Reshaping a minibinder against an ascorbate transporter subunit

A methionine, long, flexible and oily, sits where a glycine-rich loop turns into a helix on the PTS ascorbate transporter subunit IIB of Epulopiscium sp. Nele67-Bin004. That helix and a neighbouring stretch of chain form the site for a 65-residue minibinder. All structures and binding effects described here are computed, and none has been measured.

The target sequence is: MLKVKTVCGSGMASSVLIKLKIDKVFKSLGIEADLNHCTVEEAREQIEDIDVIFCEESLRGHFSEAEQKGKVVIGLENILSQAEIETKVQDQLVNR

The binder starts as: SNEELEELEELYRELERLLHDVEEAMREGRSTNEEIKGFSREELRELKEDVKELMERVERLKAAA

Predicted complex (target, then binder):
């Protein structure tokens, strides 16, 4: 089971929506995940226990060390775009 | 608990505002909400359905609390 975190600076509704959209994409692809929202600081503190990070593209730079440790970091230009989420999950998680 | 209900009410209000913004964007072709600027009509429709789904889930959670 993948340990997945979402990290965004948007409001509460956007955070819940991105989680719903990722859950739908993972279910359609047969991916089992433990999906939770956290802050940049919380994600960096827990990085060893995280497999995948979704974040706004503008926040991606905070996770370069995580990428060096082999964690999957997926930056989103449109955090509410399910099509973008699906494409990037296939390209950066499934086909990596 | 009262804290759980307050959190659900705040989430519901935020979802209502987002729903309003999405519906306005679909009618008028523009929005002041930067999170949905530039979304196509199909992207707005998809987002609208997701927002409505979450609002229904929030209502059920409020009723169970």
């Amino acid at each position: 089971m993948l340990k997945v975190k979402t990290v965004c600076g948007s409001g509460m509704a956007s955070s819940v929506l991105i989680k719903l959209k990722i859950d739908k994409v993972f279910k359609s692809l047969g991916i089992e995940a433990d999906l939770n929202h956290c802050t940049v600081e919380e994600a960096r503190e827990q990085i060893e226990d995280i497999d995948v990070i979704f974040c706004e593209e503008s926040l991606r730079g905070h996770f370069s060390e995580a990428e060096q440790k082999g964690k999957v970091v997926i930056g989103l230009e449109n955090i509410l775009s399910q099509a973008e989420i699906e494409t990037k999950v296939q390209d950066q998680l499934v086909n990596r | 608990s009262n804290e759980e209900l307050e959190e659900l009410e705040e989430l519901y209000r935020e979802l209502e505002r987002l729903l309003h913004d999405v519906e306005e964007a679909m009618r008028e072709g523009r929005s002041t909400n930067e999170e949905i600027k530039g979304f196509s009509r199909e992207e707005l429709r998809e987002l609208k359905e997701d927002v409505k789904e979450l609002m229904e889930r929030v209502e059920r959670l409020k009723a169970a609390a």

The binder's first helix lies against the target's Met12, Ala13 and Val16, its loop reaches Ser14, Asn78 and Leu80, and its second helix covers Leu17, Leu20, Lys21 and Lys24. Each mutant is made from, and compared with, the working design, meaning the best binder so far.

If the binder takes on glutamine in place of Glu10, its engagement with the target will likely be enhanced. The glutamate only grazes the target's Met12, and the glutamine makes no lasting contact here. Removing a charge near a nonpolar side chain may help, but the contacts do not explain the gain. Gln10 enters the working design.

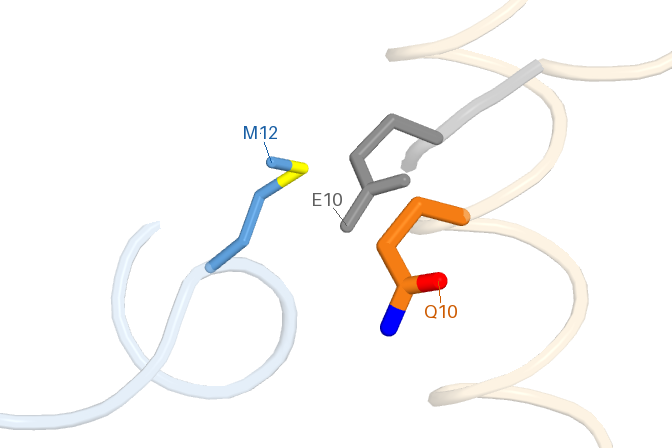
Glutamine in place of Glu10 near the target's Met12, with the old side chain gray, the new one orange and target residues blue. In every panel, a dashed line is a polar contact in that particular model; only those that persist from model to model count as bonds in the text.

In this model, lysine in place of Arg57 appears to leave the binder no better or worse at binding. Arginine brushes the target's Leu20, while lysine keeps the charge and has no regular partner. That light touch seems dispensable, and Arg57 stays.

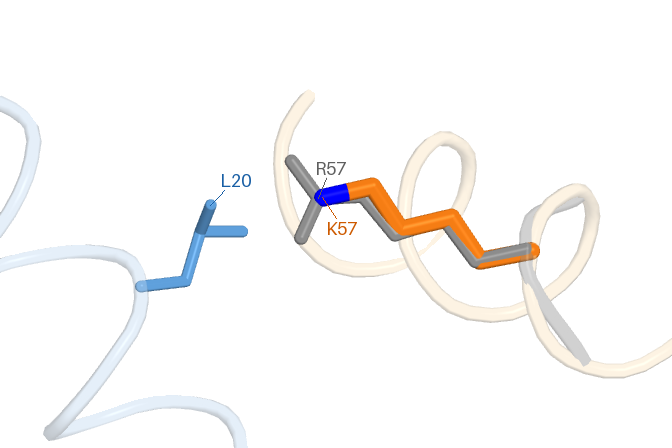
Lysine in place of Arg57, with the target's Leu20.

Carrying methionine in place of Leu15, the modelled complex appears far less stable. Leucine rests against the target's small Ala13, whereas the mutant cannot be placed reliably on the target. The branched shape may provide a fit that flexible methionine lacks, so Leu15 remains.

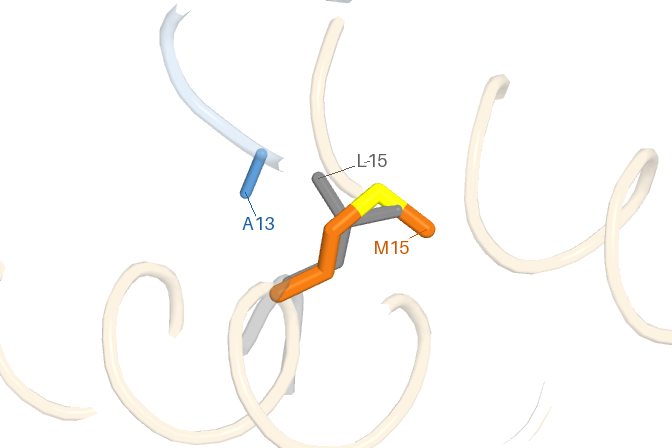
Methionine in place of Leu15, with the target's Ala13.

Per the model, asparagine in place of Leu47 probably enhances recognition of the target. Leucine's contact with the target's Leu17 gives way to hydrogen bonds with Lys21 and the backbone of Leu80. An amide can both accept and donate, which apparently suits this spot, even though the binder's Glu35 loses a backbone hydrogen bond to Asn78. Asn47 is carried forward.

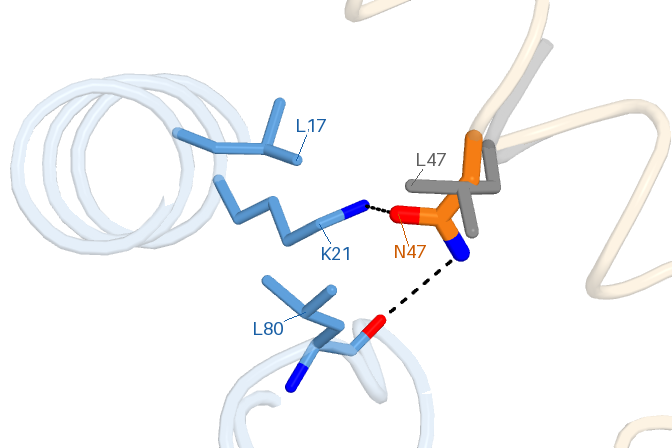
Asparagine in place of Leu47, with the target's Leu17, Lys21 and Leu80.

My prediction is that aspartate in place of Val51 greatly weakens binding. Valine sits against the target's Leu17, and with aspartate no dependable arrangement of the complex emerges. Burying a charge against leucine is probably too costly, and the mutation is dropped.

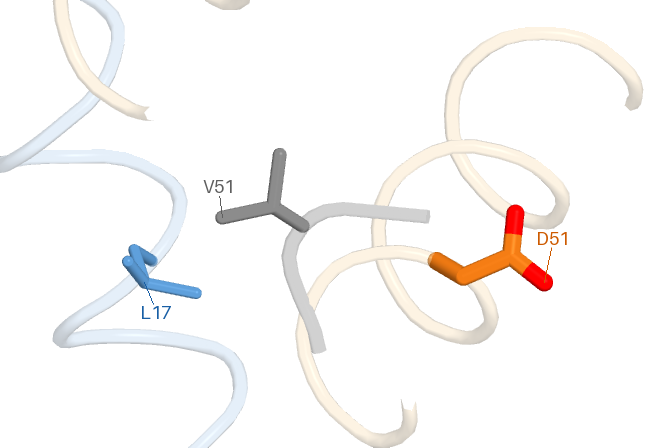
Aspartate in place of Val51, overlaid on the earlier design's pose, with the target's Leu17.

With aspartate in place of Asn47, the complex is predicted to be less stable. Aspartate forms a salt bridge with the target's Lys21 but gives up the bond to the Leu80 backbone, presumably because it has no hydrogen to donate. The binder also gains a hydrogen bond from Glu43 to Ser81 and loses Glu46's contact with Gln82. Asn47 is retained.

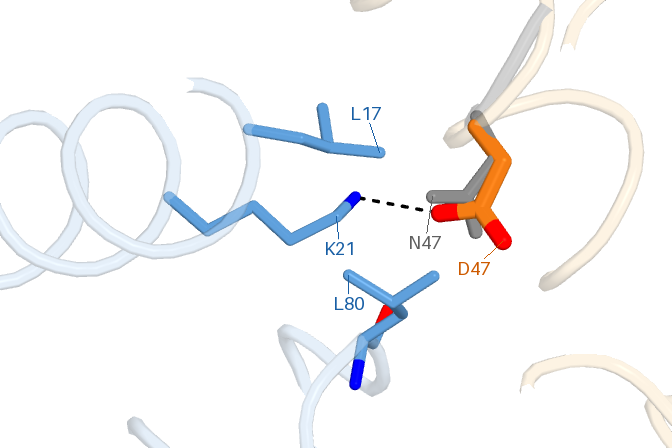
Aspartate in place of Asn47, with the target's Leu17, Lys21 and Leu80.

If the binder takes on methionine in place of Glu53, its predicted engagement is preserved. Both side chains lie against the target's Leu20, but only glutamate pairs with Lys24. That salt bridge may be worth little because water competes for the charges. With no clear gain, Glu53 stays.

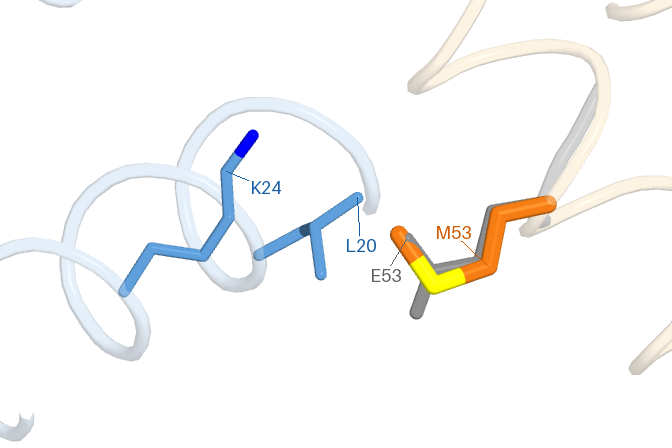
Methionine in place of Glu53, with the target's Leu20 and Lys24.

In this model, leucine in place of Glu35 appears to make the binder better at binding. Glutamate hydrogen-bonds to the target's Ser10 and Ser14 and touches Leu80. Leucine abandons the serines and settles against both Ile79 and Leu80, suggesting that nonpolar contact is worth more in this loop. The working design adopts Leu35.

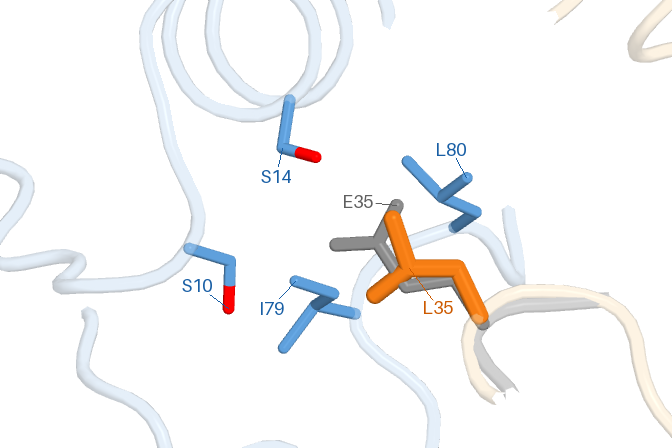
Leucine in place of Glu35, with the target's Ser10, Ser14, Ile79 and Leu80.

Carrying tryptophan in place of Leu18, the modelled complex appears much less stable than with the working design. Leucine only skims the target's Leu17 and Leu80, and tryptophan presses on both, but the binder's Asn47 loses its bond to the Leu80 backbone. The large ring may crowd its neighbours, and it is not kept.

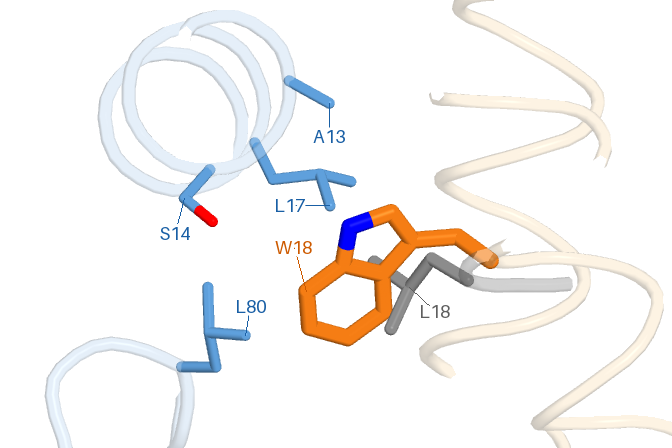
Tryptophan in place of Leu18, with the target's Ala13, Ser14, Leu17 and Leu80.

Per the model, methionine in place of Glu53, now alongside Leu35, probably leaves recognition intact. Once again the contact with the target's Leu20 survives and the salt bridge to Lys24 disappears. The working design keeps its glutamate.

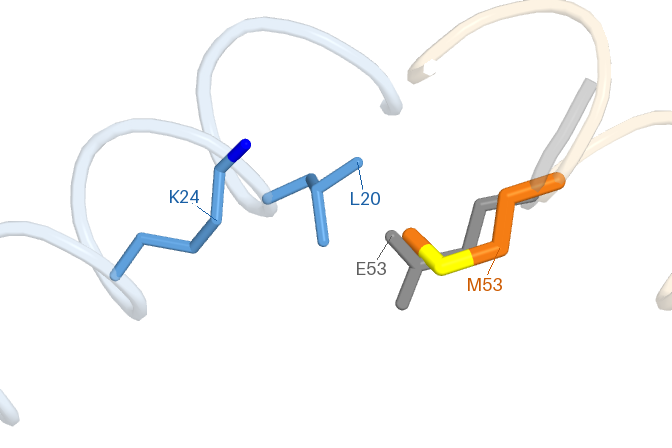
Methionine in place of Glu53 in the Leu35 binder, with the target's Leu20 and Lys24.

I expect tyrosine in place of Leu18 to weaken binding. The ring leans on the target's Leu17 but no longer touches Leu80. The binder's Leu35 gains a backbone hydrogen bond to Asn78 while leaving Ile79, and Asn47 again loses the Leu80 backbone. Both aromatics thus seem to disturb the same region, and Leu18 remains.

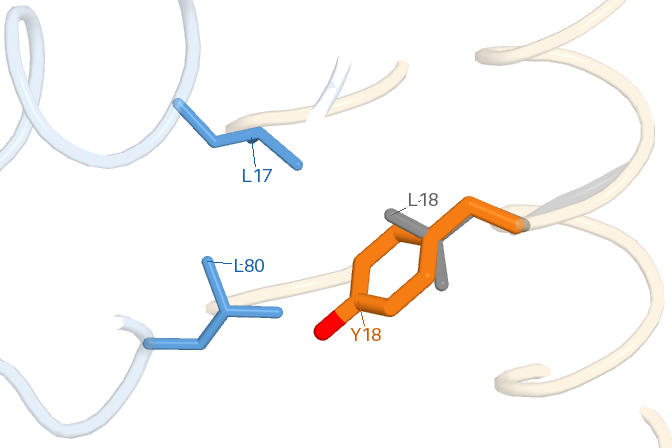
Tyrosine in place of Leu18, with the target's Leu17 and Leu80.

With methionine in place of Glu14, alanine in place of Leu15 and valine in place of Leu35, the complex is predicted to be far less stable. In the working design, Glu14 hydrogen-bonds to the backbone of the target's Met12 and Ala13, Leu15 touches Ala13, and Leu35 covers Ile79 and Leu80. The mutant has no trustworthy placement, and no single mutation can be blamed. All three are discarded.

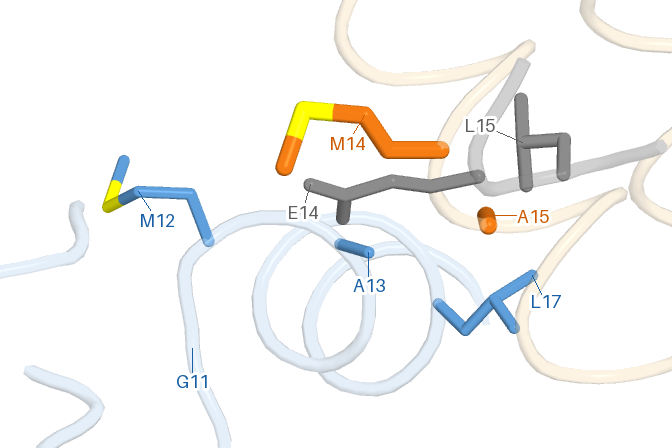
Methionine in place of Glu14 and alanine in place of Leu15, with the target's Gly11, Met12, Ala13 and Leu17.

If the binder takes on phenylalanine in place of Glu14, its engagement will likely be severely impaired. The ring touches the target's Ala13 but cannot replace the backbone hydrogen bonds. The binder's Leu15 moves from Ala13 to Leu17, and Leu35 loses Ile79. The first turn of a helix exposes backbone NH groups, which a carboxylate is well suited to cap, and this probably explains the loss. Glu14 stays.

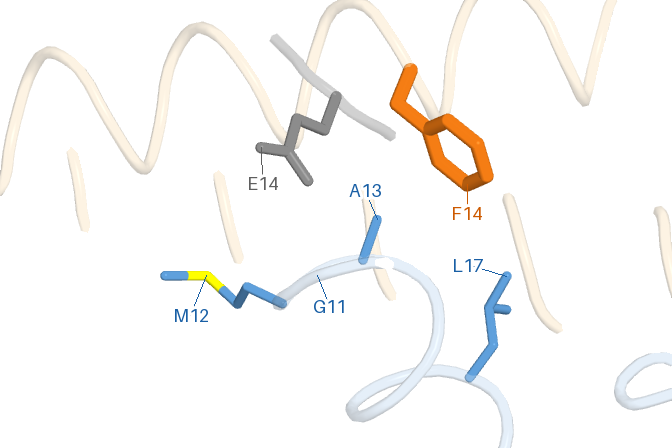
Phenylalanine in place of Glu14, with the target's Gly11, Met12, Ala13 and Leu17.

In this model, tyrosine in place of Leu11 appears to leave the binder far worse at binding. Leucine nestles among the target's Met12, Ala13 and Val16, whereas tyrosine meets Ala13 and Ser14 as the whole binder shifts. The binder's Leu8 now touches Met12 and Ala13, and its Tyr12 bonds to the Ala13 backbone, but Glu14 loses its hydrogen bonds and Leu15 leaves Ala13. The ring seems too large for the original seat, so Leu11 is retained.

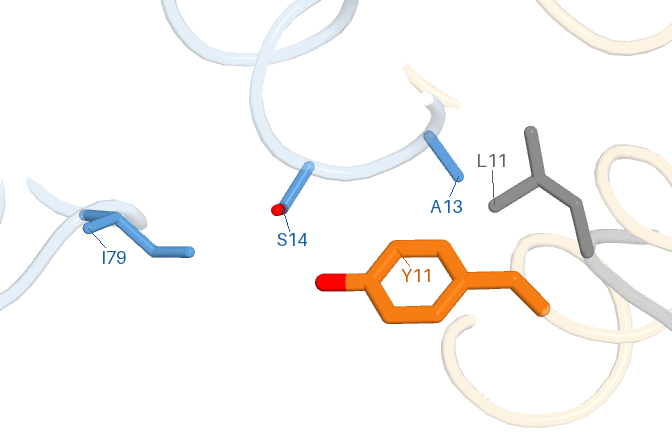
Tyrosine in place of Leu11, with the earlier binder overlaid on the mutant's pose and the target's Ala13, Ser14 and Ile79.

Carrying proline in place of Leu35, the modelled complex appears less stable. Proline still meets the target's Leu80 but not Ile79. Its short ring probably lacks the reach, and may also constrain the loop. Leu35 stays.

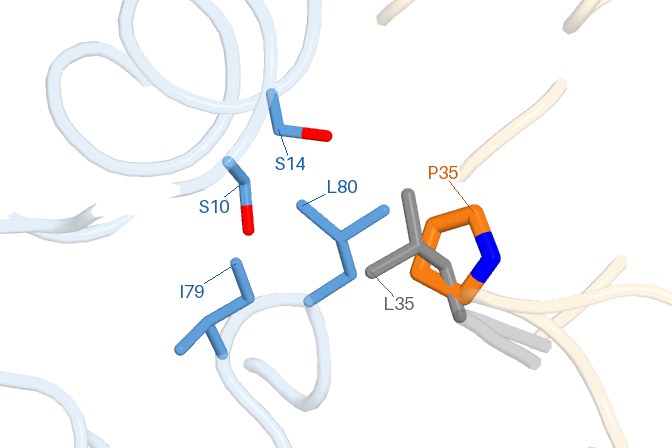
Proline in place of Leu35, with the target's Ser10, Ser14, Ile79 and Leu80.

Per the model, arginine in place of Glu6, isoleucine in place of Glu46 and isoleucine in place of Val51 together probably enhance recognition. Position 6 makes no lasting target contact before or after. Ile46 keeps the contact with the target's Gln82, Ile51 keeps that with Leu17, and the binder's Glu43 gains a hydrogen bond to Ser81. A snugger nonpolar fit is plausible, but credit cannot be divided. All three join the working design.

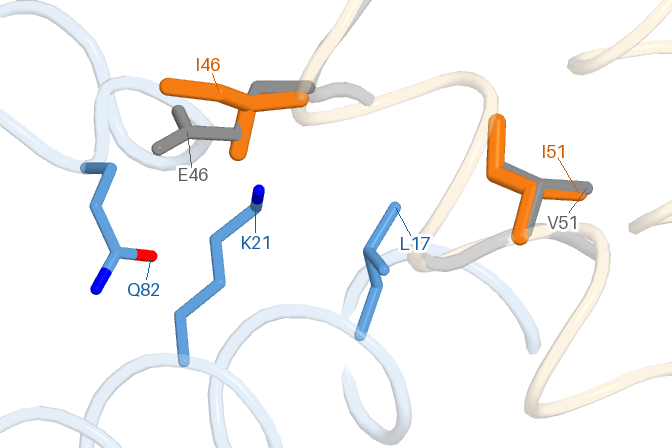
Isoleucine in place of both Glu46 and Val51, with the target's Leu17, Lys21 and Gln82.

My prediction is that isoleucine in place of Glu14 sharply weakens binding. Like phenylalanine, it touches the target's Ala13 but forfeits the bonds to the Met12 and Ala13 backbone, and the binder's Leu35 slips off Ile79. A smaller nonpolar residue also failing points to the missing carboxylate rather than ring size. Glu14 is kept.

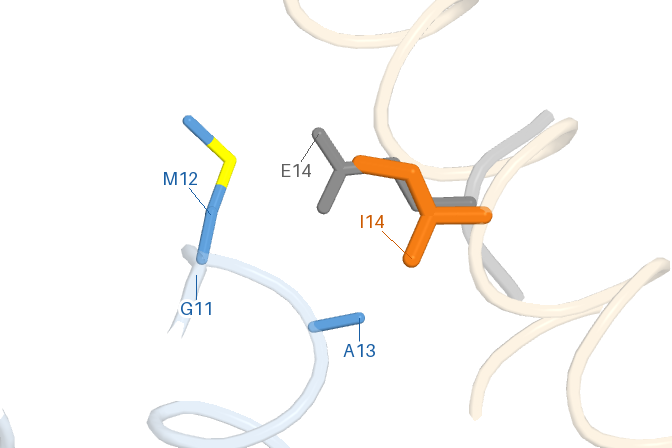
Isoleucine in place of Glu14, with the target's Gly11, Met12 and Ala13.

The best design overall carries Arg6, Gln10, Leu35, Ile46, Asn47 and Ile51. It is predicted to bind far better than the starting binder, with a confidently modelled interface.

Its sequence is: SNEELRELEQLYRELERLLHDVEEAMREGRSTNELIKGFSREELRINKEDIKELMERVERLKAAA

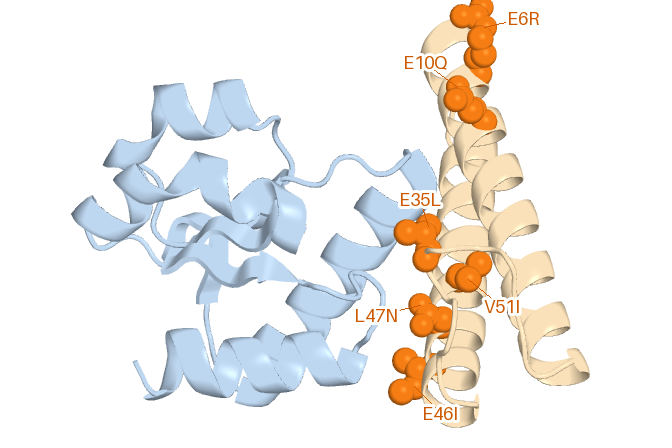
The final complex, with the target pale blue, the binder pale orange and side chains that differ from the start as orange spheres.

The predictions favor a binder that pairs polar groups with the target's exposed backbone: glutamate at position 14 for Met12 and Ala13, and asparagine at 47 for Leu80 and the side chain of Lys21. Around these they favor aliphatic side chains, with leucine at 11 and 15 by the start of the target helix, leucine at 35 across Ile79 and Leu80, and isoleucine or valine at 51 against Leu17. Glutamine is preferred to glutamate at 10.

The binder's Phe39, Glu43, Asp50 and Leu54 also carry the modelled interface, though they were never varied, while positions 53 and 57 tolerate the changes tried. The predictions argue against aromatic rings at 11 and 18, nonpolar residues at 14, methionine at 15, proline at 35, and aspartate at 47 or 51.